# Nanobody mutations at a charged surface of an RNA helicase

A surface rich in charged side chains is hard to bind, because polar groups that lose contact with water need new partners. The site studied here, on a eukaryotic RNA helicase, mixed acidic and basic residues with a few nonpolar ones, mostly in helices and loops. None of these nanobodies was made or assayed, so all structures and binding effects are predictions.

Target sequence: MAGTSERQRSGMASDEKLGRVTSDGLEPITSFDEMGLKDDVLRGIYQYGYEKPSAIQQRAVRSIIGGHDVIAQAQSGTGKTSMIALSVCHLVDTSYRDVQALILCPTRELAAQTEKLILGVGNFINIQVHACVGGKSVGEDIRKLEHGVHVVCGTPGRVFDMIKRRTLRTRAMKLLVLDESDEMLSRGFKDQIYDVYRYLPPELQVCLVSATLAHETLEMTKKFMTDPVRIPAQREI

Starting nanobody: QVQLVESGGGLVQAGGSLRLSCAASGFTENIKVYAWYRQAPGKEREWVAAIGAEYDVIKYADSVKGRFTISRDNAKNTVYLQMNSLKPEDTAVYYCYVKALPKYWGQGTQVTVSA

Backbone model:
């Protein structure tokens, strides 16, 4: 396991690049104030009612907001959705209305939950989010996307349909989140996830969140990610 | 030490074809992604196509899909961009991009498509 401290990903030309450090040696950051989050995102976190980061947030948020590809092994109820929301709000530039972050979820309910959290945490940055999910009007999705949003979350099939229609423009996307990746693959979304990925820019940052790292999930990380930071599941919280 | 050498640019009539090449040398780390970007005068650099060095994931920008084909030859560490049915709006400097640790850019090759 190769590891370096804080300076592992800052420079490109002046130092040799090392492989990404896994989280096994990383020190958790126990306060939101110390993570390097934008001030207005911090205000949103505290106004929404969070006080202390969960264990997965303590280990993962700095790597995500630092622009690294990240594999976060986390189960439901561990704060993984709020980890995603905090990070997305930090990374998005709300001064323009191009979609910059895309979050793929296995269910309509998780997409709606994620939309709600991003809107709440991002209240002070005026973030605009749209949930693209099956079973709702395509016309509504088209109108929201043409108006302009910063973040899309949704199920793979509907998201890919919006990309194919050219109503979800991918030119400015800089972050893809694959939430509950094992569950999405078990539901048969593999081809749709790969189809979505193929429309995204090559400099894309990818964050994958999964309770387990089954063979198909590991195969996907190898194809989508470059030198990812790995954050394993915490034993006995 | 690391070098990216683009070639194959030039002047071509609308509807014509060009093939760009980018030879990568001097790498000590495994190349992960090859890509082509382009920049027209007064515009921001935009991505055009990308291909994984180890696997078959290929991406295209909407503006070139169906007209351009990216390919690679791993034995030569070379990436290609076959550009067919060229339009005047394809006129730009085309840059080779290699994602390894770190990211690398070529010097660019001019493509000019006359009406």
């Amino acid at each position: 396991m190769a590891g370096t401290s804080e300076r592992q990903r800052s420079g490109m030309a002046s130092d040799e690049k090392l492989g990404r450090v896994t989280s096994d040696g990383l020190e958790p950051i126990t306060s939101f104030d110390e993570m390097g989050l934008k001030d207005d995102v911090l205000r949103g976190i505290y106004q929404y009612g969070y006080e202390k980061p969960s264990a997965i947030q303590q280990r993962a948020v700095r790597s995500i907001i630092g622009g690294h590809d990240v594999i976060a092994q986390a189960q439901s109820g561990t704060g993984k959705t709020s980890m995603i929301a905090l990070s997305v709000c930090h990374l998005v530039d709300t001064s323009y209305r191009d979609v910059q972050a895309l979050i793929l979820c296995p269910t309509r309910e998780l997409a709606a939950q994620t939309e709600k959290l991003i809107l709440g945490v991002g209240n002070f940055i005026n973030i605009q989010v749209h949930a693209c999910v099956g079973g709702k009007s395509v016309g509504e999705d088209i109108r929201k996307l043409e108006h302009g949003v910063h973040v899309v979350c949704g199920t793979p099939g509907r998201v890919f349909d919006m990309i194919k229609r050219r109503t979800l423009r991918t030119r400015a996307m800089k972050l893809l989140v694959l939430d509950e990746s094992d569950e999405m693959l078990s539901r048969g979304f593999k081809d749709q996830i790969y189809d979505v990925y193929r429309y995204l820019p090559p400099e894309l940052q990818v964050c994958l969140v999964s309770a387990t790292l089954a063979h198909e999930t590991l195969e996907m990380t190898k194809k989508f990610m470059t030198d990812p930071v790995r954050i394993p599941a915490q034993r006995e919280i | 030490q690391v070098q990216l050498v683009e070639s194959g640019g030039g002047l071509v009539q609308a509807g014509g074809s060009l093939r760009l090449s980018c030879a990568a040398s001097g790498f000590t780390e495994n190349i992960k992604v090859y890509a082509w970007y382009r920049q027209a005068p007064g515009k921001e650099r935009e991505w055009v196509a990308a291909i994984g060095a180890e696997y078959d994931v290929i991406k295209y920008a909407d503006s070139v899909k169906g007209r351009f084909t990216i390919s690679r030859d791993n034995a030569k560490n070379t990436v290609y961009l076959q550009m067919n049915s060229l339009k005047p709006e394809d006129t730009a400097v085309y840059y080779c991009y290699v994602k390894a640790l770190p990211k690398y850019w070529g010097q660019g090759t001019q493509v000019t498509v006359s009406a």

Residues are numbered sequentially along each chain, not by an antibody scheme, and belong to the nanobody unless marked as the target's. Each variant was built on and compared with the current lead, initially the starting nanobody.

## CDR1 and CDR2 beside target K222 to T226

A53G, in CDR2, was predicted to bind much more tightly and became the current lead. Alanine had made no steady contact, and glycine only grazed target K222. However, the nanobody shifted: E54 gained a backbone-to-backbone hydrogen bond with target K222, and K32 a salt bridge with target D227. Glycine's backbone freedom may have allowed this fit, which apparently outweighed lost contacts at V57, K65 and L101 and the approach of E29 to the like-charged target D227.

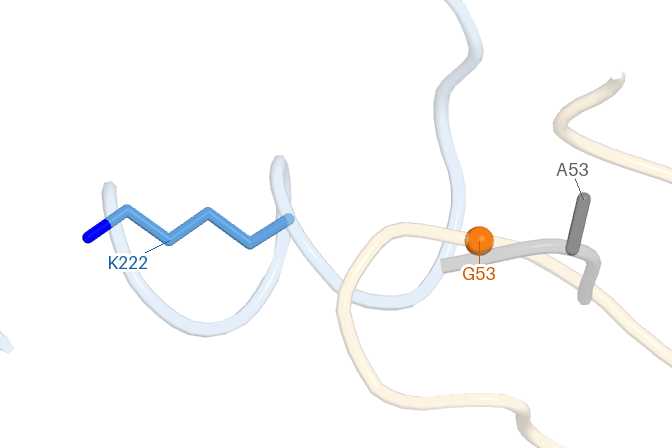
A53G near target K222, with the old side chain in gray, the new residue in orange and the target in blue. Only one of the repeated predictions is pictured each time, with dashes for its possible hydrogen bonds; only those that persist from model to model count as bonds in the text.

V33T, in CDR1, improved predicted binding and was carried forward. Valine had only brushed target T226, whereas threonine hydrogen-bonded to it, suggesting that a hydroxyl on a similarly sized side chain suited this polar neighbor. E44 also gained a backbone hydrogen bond with target R171.

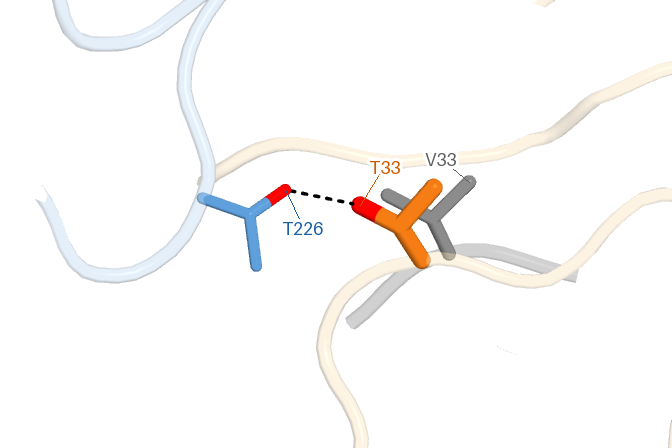
V33T beside target T226.

With V57F, in CDR2, predicted binding was greatly reduced. Valine had rested against target K223, but the variant could not be placed reliably on the target. The phenyl ring may have been too large for the space.

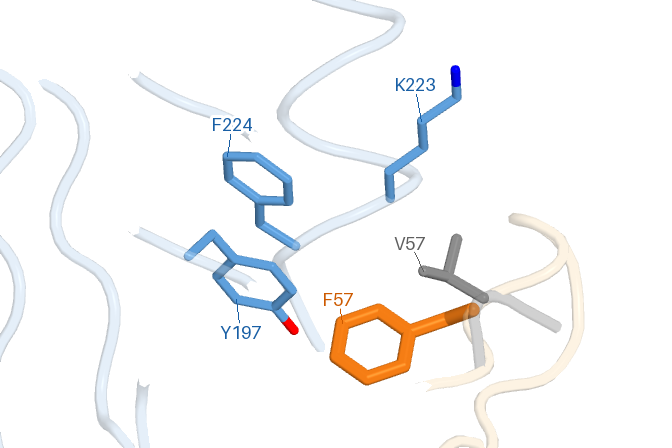
V57F overlaid on the lead's pose, with target Y197, K223 and F224.

## CDR3 and CDR2 around the target P202 loop

The CDR3 mutation K99Q was predicted to make binding much weaker. Lysine had formed a salt bridge with target D69, hydrogen-bonded to the target L204 backbone and lain against target T226. Glutamine, shorter and neutral, probably could not replace these interactions, and no dependable binding mode emerged.

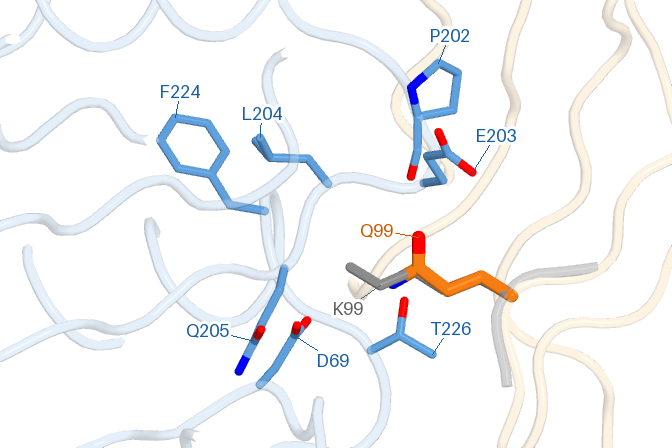
K99Q overlaid on the lead's pose, near target D69, L204 and T226.

A variant combining N30P in CDR1 with V57F was predicted to bind far worse. N30 had lacked a steady contact, while V57 had met target K223. The variant's placement was uncertain, as with V57F alone, so the proline's own effect remained unknown.

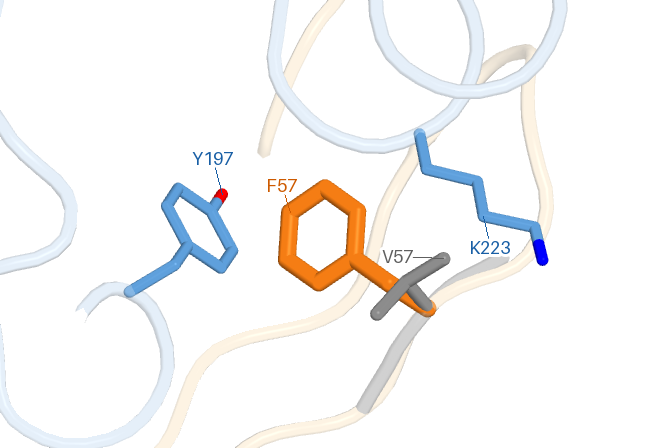
V57F from the double variant, overlaid on the lead's pose near target Y197 and K223.

Y97I, in CDR3, sharply reduced predicted binding. The tyrosine had lain against target E203, and without it no clear pose was found. Branched isoleucine may have lacked the ring's reach and flat surface.

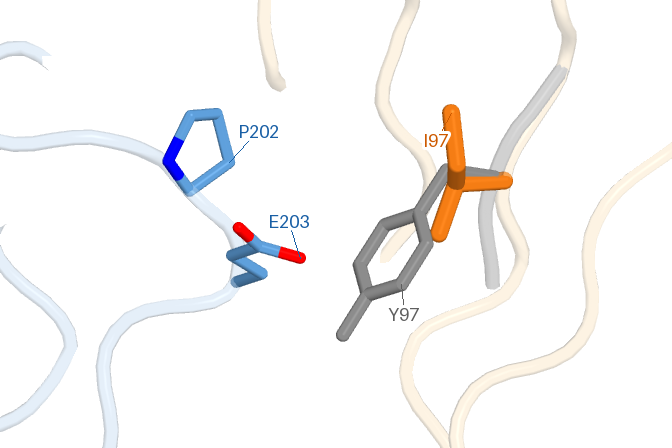
Y97I overlaid on the lead's pose, beside target P202 and E203.

The CDR2 variant A50T was predicted to bind much more weakly. Alanine had sat against target P202, and the variant had no reliable pose. Threonine's added bulk and polarity probably fitted poorly against the nonpolar proline ring.

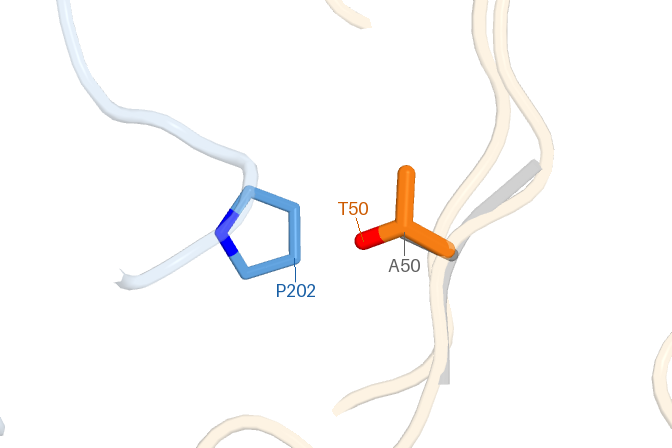
A50T overlaid on the lead's pose, beside target P202.

Together, G52P and E54L in CDR2 greatly reduced predicted binding. G52 had lightly touched target K223, and E54 had engaged target K222 through packing and a backbone hydrogen bond. No convincing complex was obtained. Proline may have distorted the loop, or leucine may have suited the basic surroundings poorly, but the two effects were not separated.

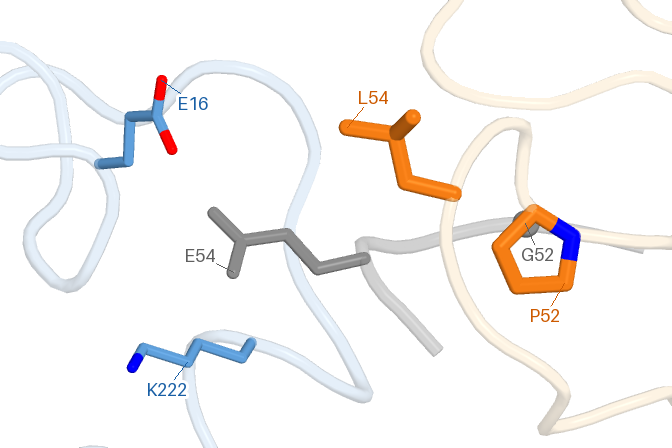
G52P and E54L overlaid on the lead's pose, with target E16 and K222.

K99V, in CDR3, was predicted to bind far worse. Valine leaned on target E203 in place of lysine's contacts with target D69, L204 and T226. In the shifted pose, K59 gained a hydrogen bond to the target P201 backbone, but T33, Y37 and E44 lost hydrogen bonds. Like K99Q, this suggested a need for lysine's length and charge.

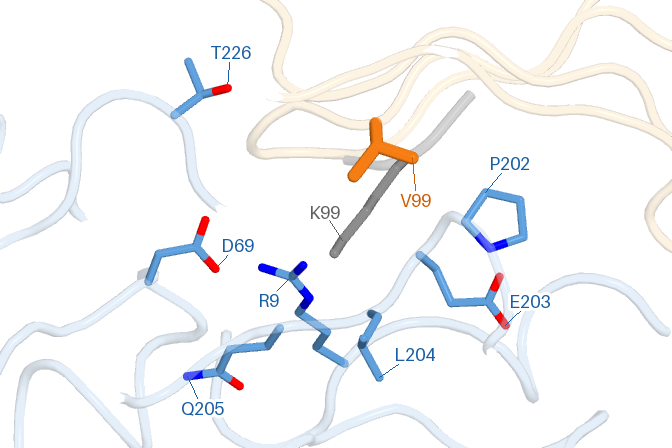
K99V among target D69, E203, L204 and T226.

## The target helix from E219 to F224

Pairing T33R in CDR1 with E54D in CDR2 reduced predicted binding. Arginine retained a hydrogen bond to target T226, added others to target Y197 and the backbone of target K223 and M225, and touched target F224. The shorter aspartate kept the backbone bond to target K222 but lost the packing against it, and the pose shifted. The contacts did not clearly explain the decline, and neither mutation was tried alone.

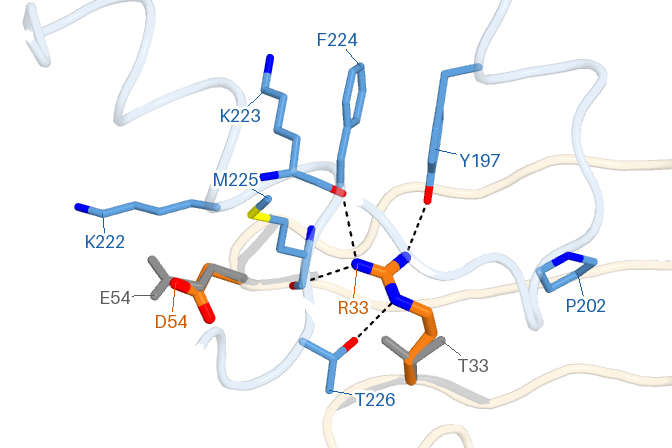
T33R and E54D near target Y197, K222, F224 and T226, with the lead overlaid on the new pose.

Y55H, in CDR2, was predicted to bind more weakly. Tyrosine had hydrogen-bonded to target E219 and lain across target E219, K222 and K223. The smaller histidine reached only the last of these, and E44 lost its bond with target R171. Reduced coverage of the helix was a plausible cause.

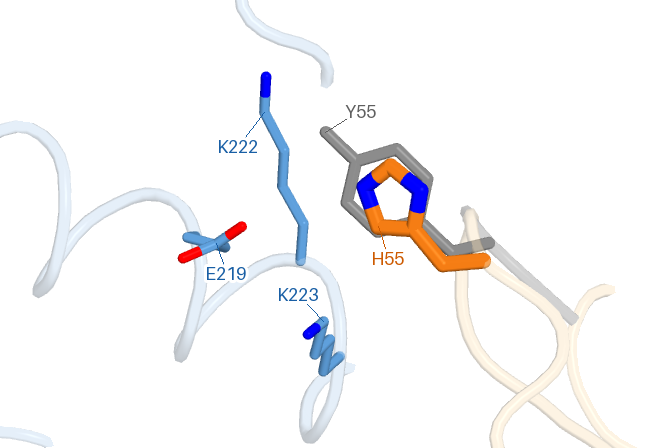
Y55H beside target E219, K222 and K223.

The CDR2 pair G52V and Y55L improved predicted binding, and both mutations entered the current lead. Where glycine had skimmed target K223, valine packed against target F224. Leucine gave up tyrosine's contacts with target E219 but still covered target K222 and K223, whose long carbon chains can suit a nonpolar partner. As the pose shifted, T33 settled against target T226, E44 lost its bond with target R171, and K65 approached the like-charged target R198. Better nonpolar packing may have driven the gain, although neither mutation could be credited alone.

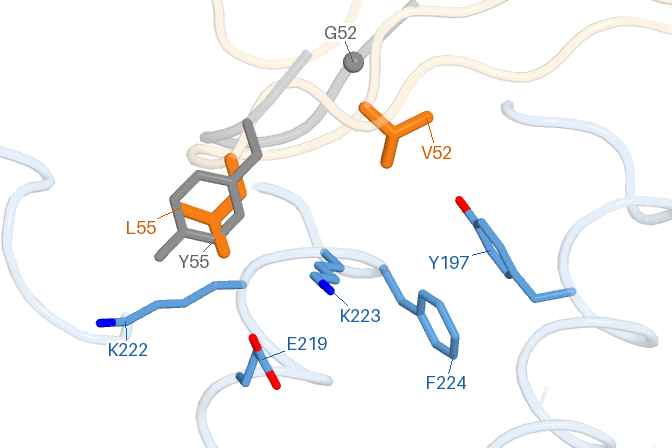
G52V and Y55L with target E219, K222, K223 and F224.

## The CDR1 edge and CDR3

T28R, in CDR1, left predicted binding essentially unchanged and was not kept. Neither residue contacted the target steadily, so the added charge apparently found no partner. The pose moved, and W47 lost its contact with target L200.

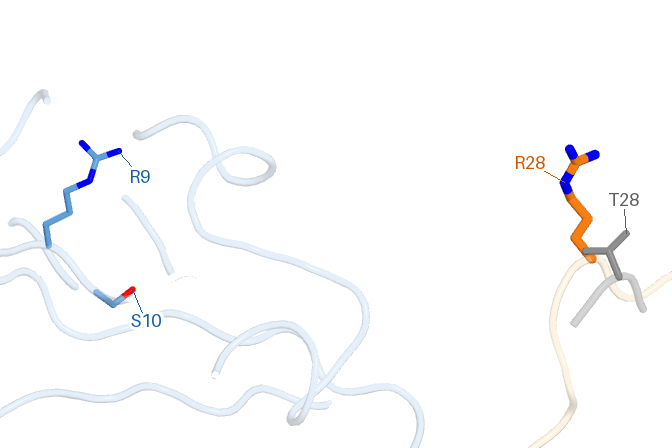
T28R with target R9 and S10.

With T28W in CDR1 and K99W in CDR3, the nanobody was predicted to bind much more weakly. Position 28 still had no steady partner. W99 lay against target E203 and L204 but lacked lysine's salt bridge and hydrogen bond. In the shifted pose, K32 switched its salt bridge from target D227 to target D69, and T33 lost its hydrogen bond to target T226. The earlier K99 variants made K99W the likelier cause, though it was not isolated.

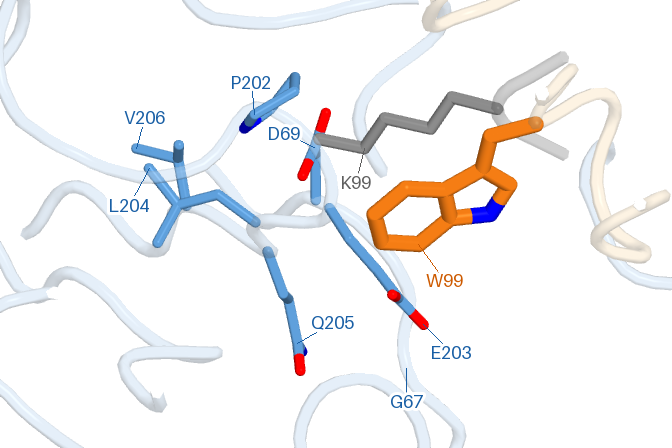
K99W among target D69, E203 and L204.

Predicted binding was about the same with T28S, in CDR1, so the current lead was retained. Unlike threonine, serine made a glancing contact with target R9, and a shift brought K32 against target T226, without evident benefit.

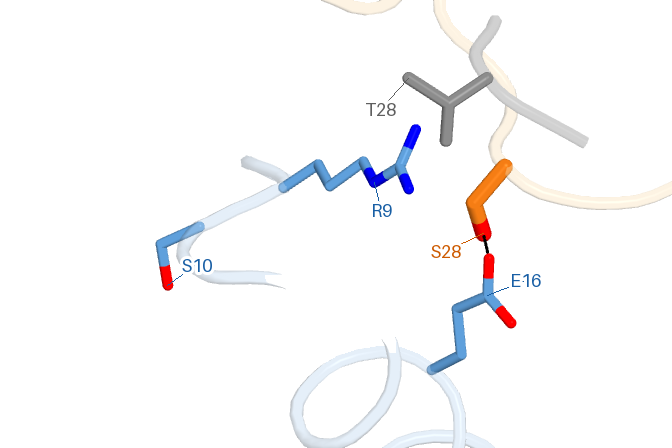
T28S with target R9, S10 and E16.

## The interface as a whole

The best design carried V33T, G52V, A53G and Y55L. It was predicted to bind much more tightly than the starting nanobody, with a confidently modelled interface.

Final nanobody: QVQLVESGGGLVQAGGSLRLSCAASGFTENIKTYAWYRQAPGKEREWVAAIVGELDVIKYADSVKGRFTISRDNAKNTVYLQMNSLKPEDTAVYYCYVKALPKYWGQGTQVTVSA

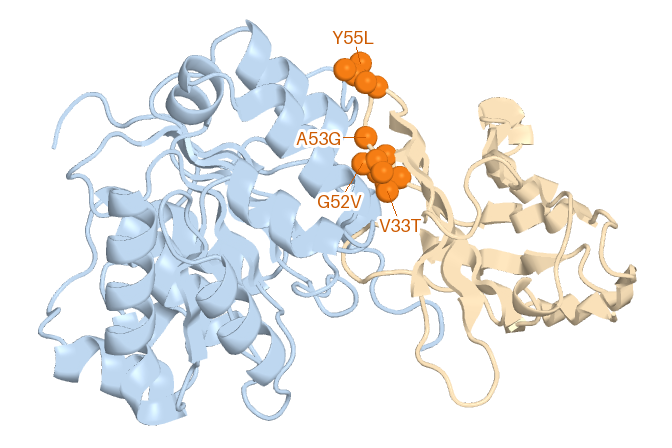
The final complex, with the target in pale blue, the nanobody in pale orange and the mutated side chains as orange spheres.

The predictions favored a close fit around target P202 and E203, supplied by small A35 and A50 and aromatic Y37, W47 and Y97. They also favored lysine at 99 to reach target D69 and the target L204 backbone, and threonine at 33 to bond with target T226. Along target K222 to F224, the preferred combination was glycine at 53, a backbone hydrogen bond from E54, and aliphatic side chains at 52, 55 and 57.

Position 28 offered no predicted gain. The predictions argued against replacing K99, enlarging A50 or V57, removing the ring at 97, or placing histidine at 55. They also disfavored the pairs G52P with E54L and T33R with E54D, the latter despite its extra hydrogen bonds.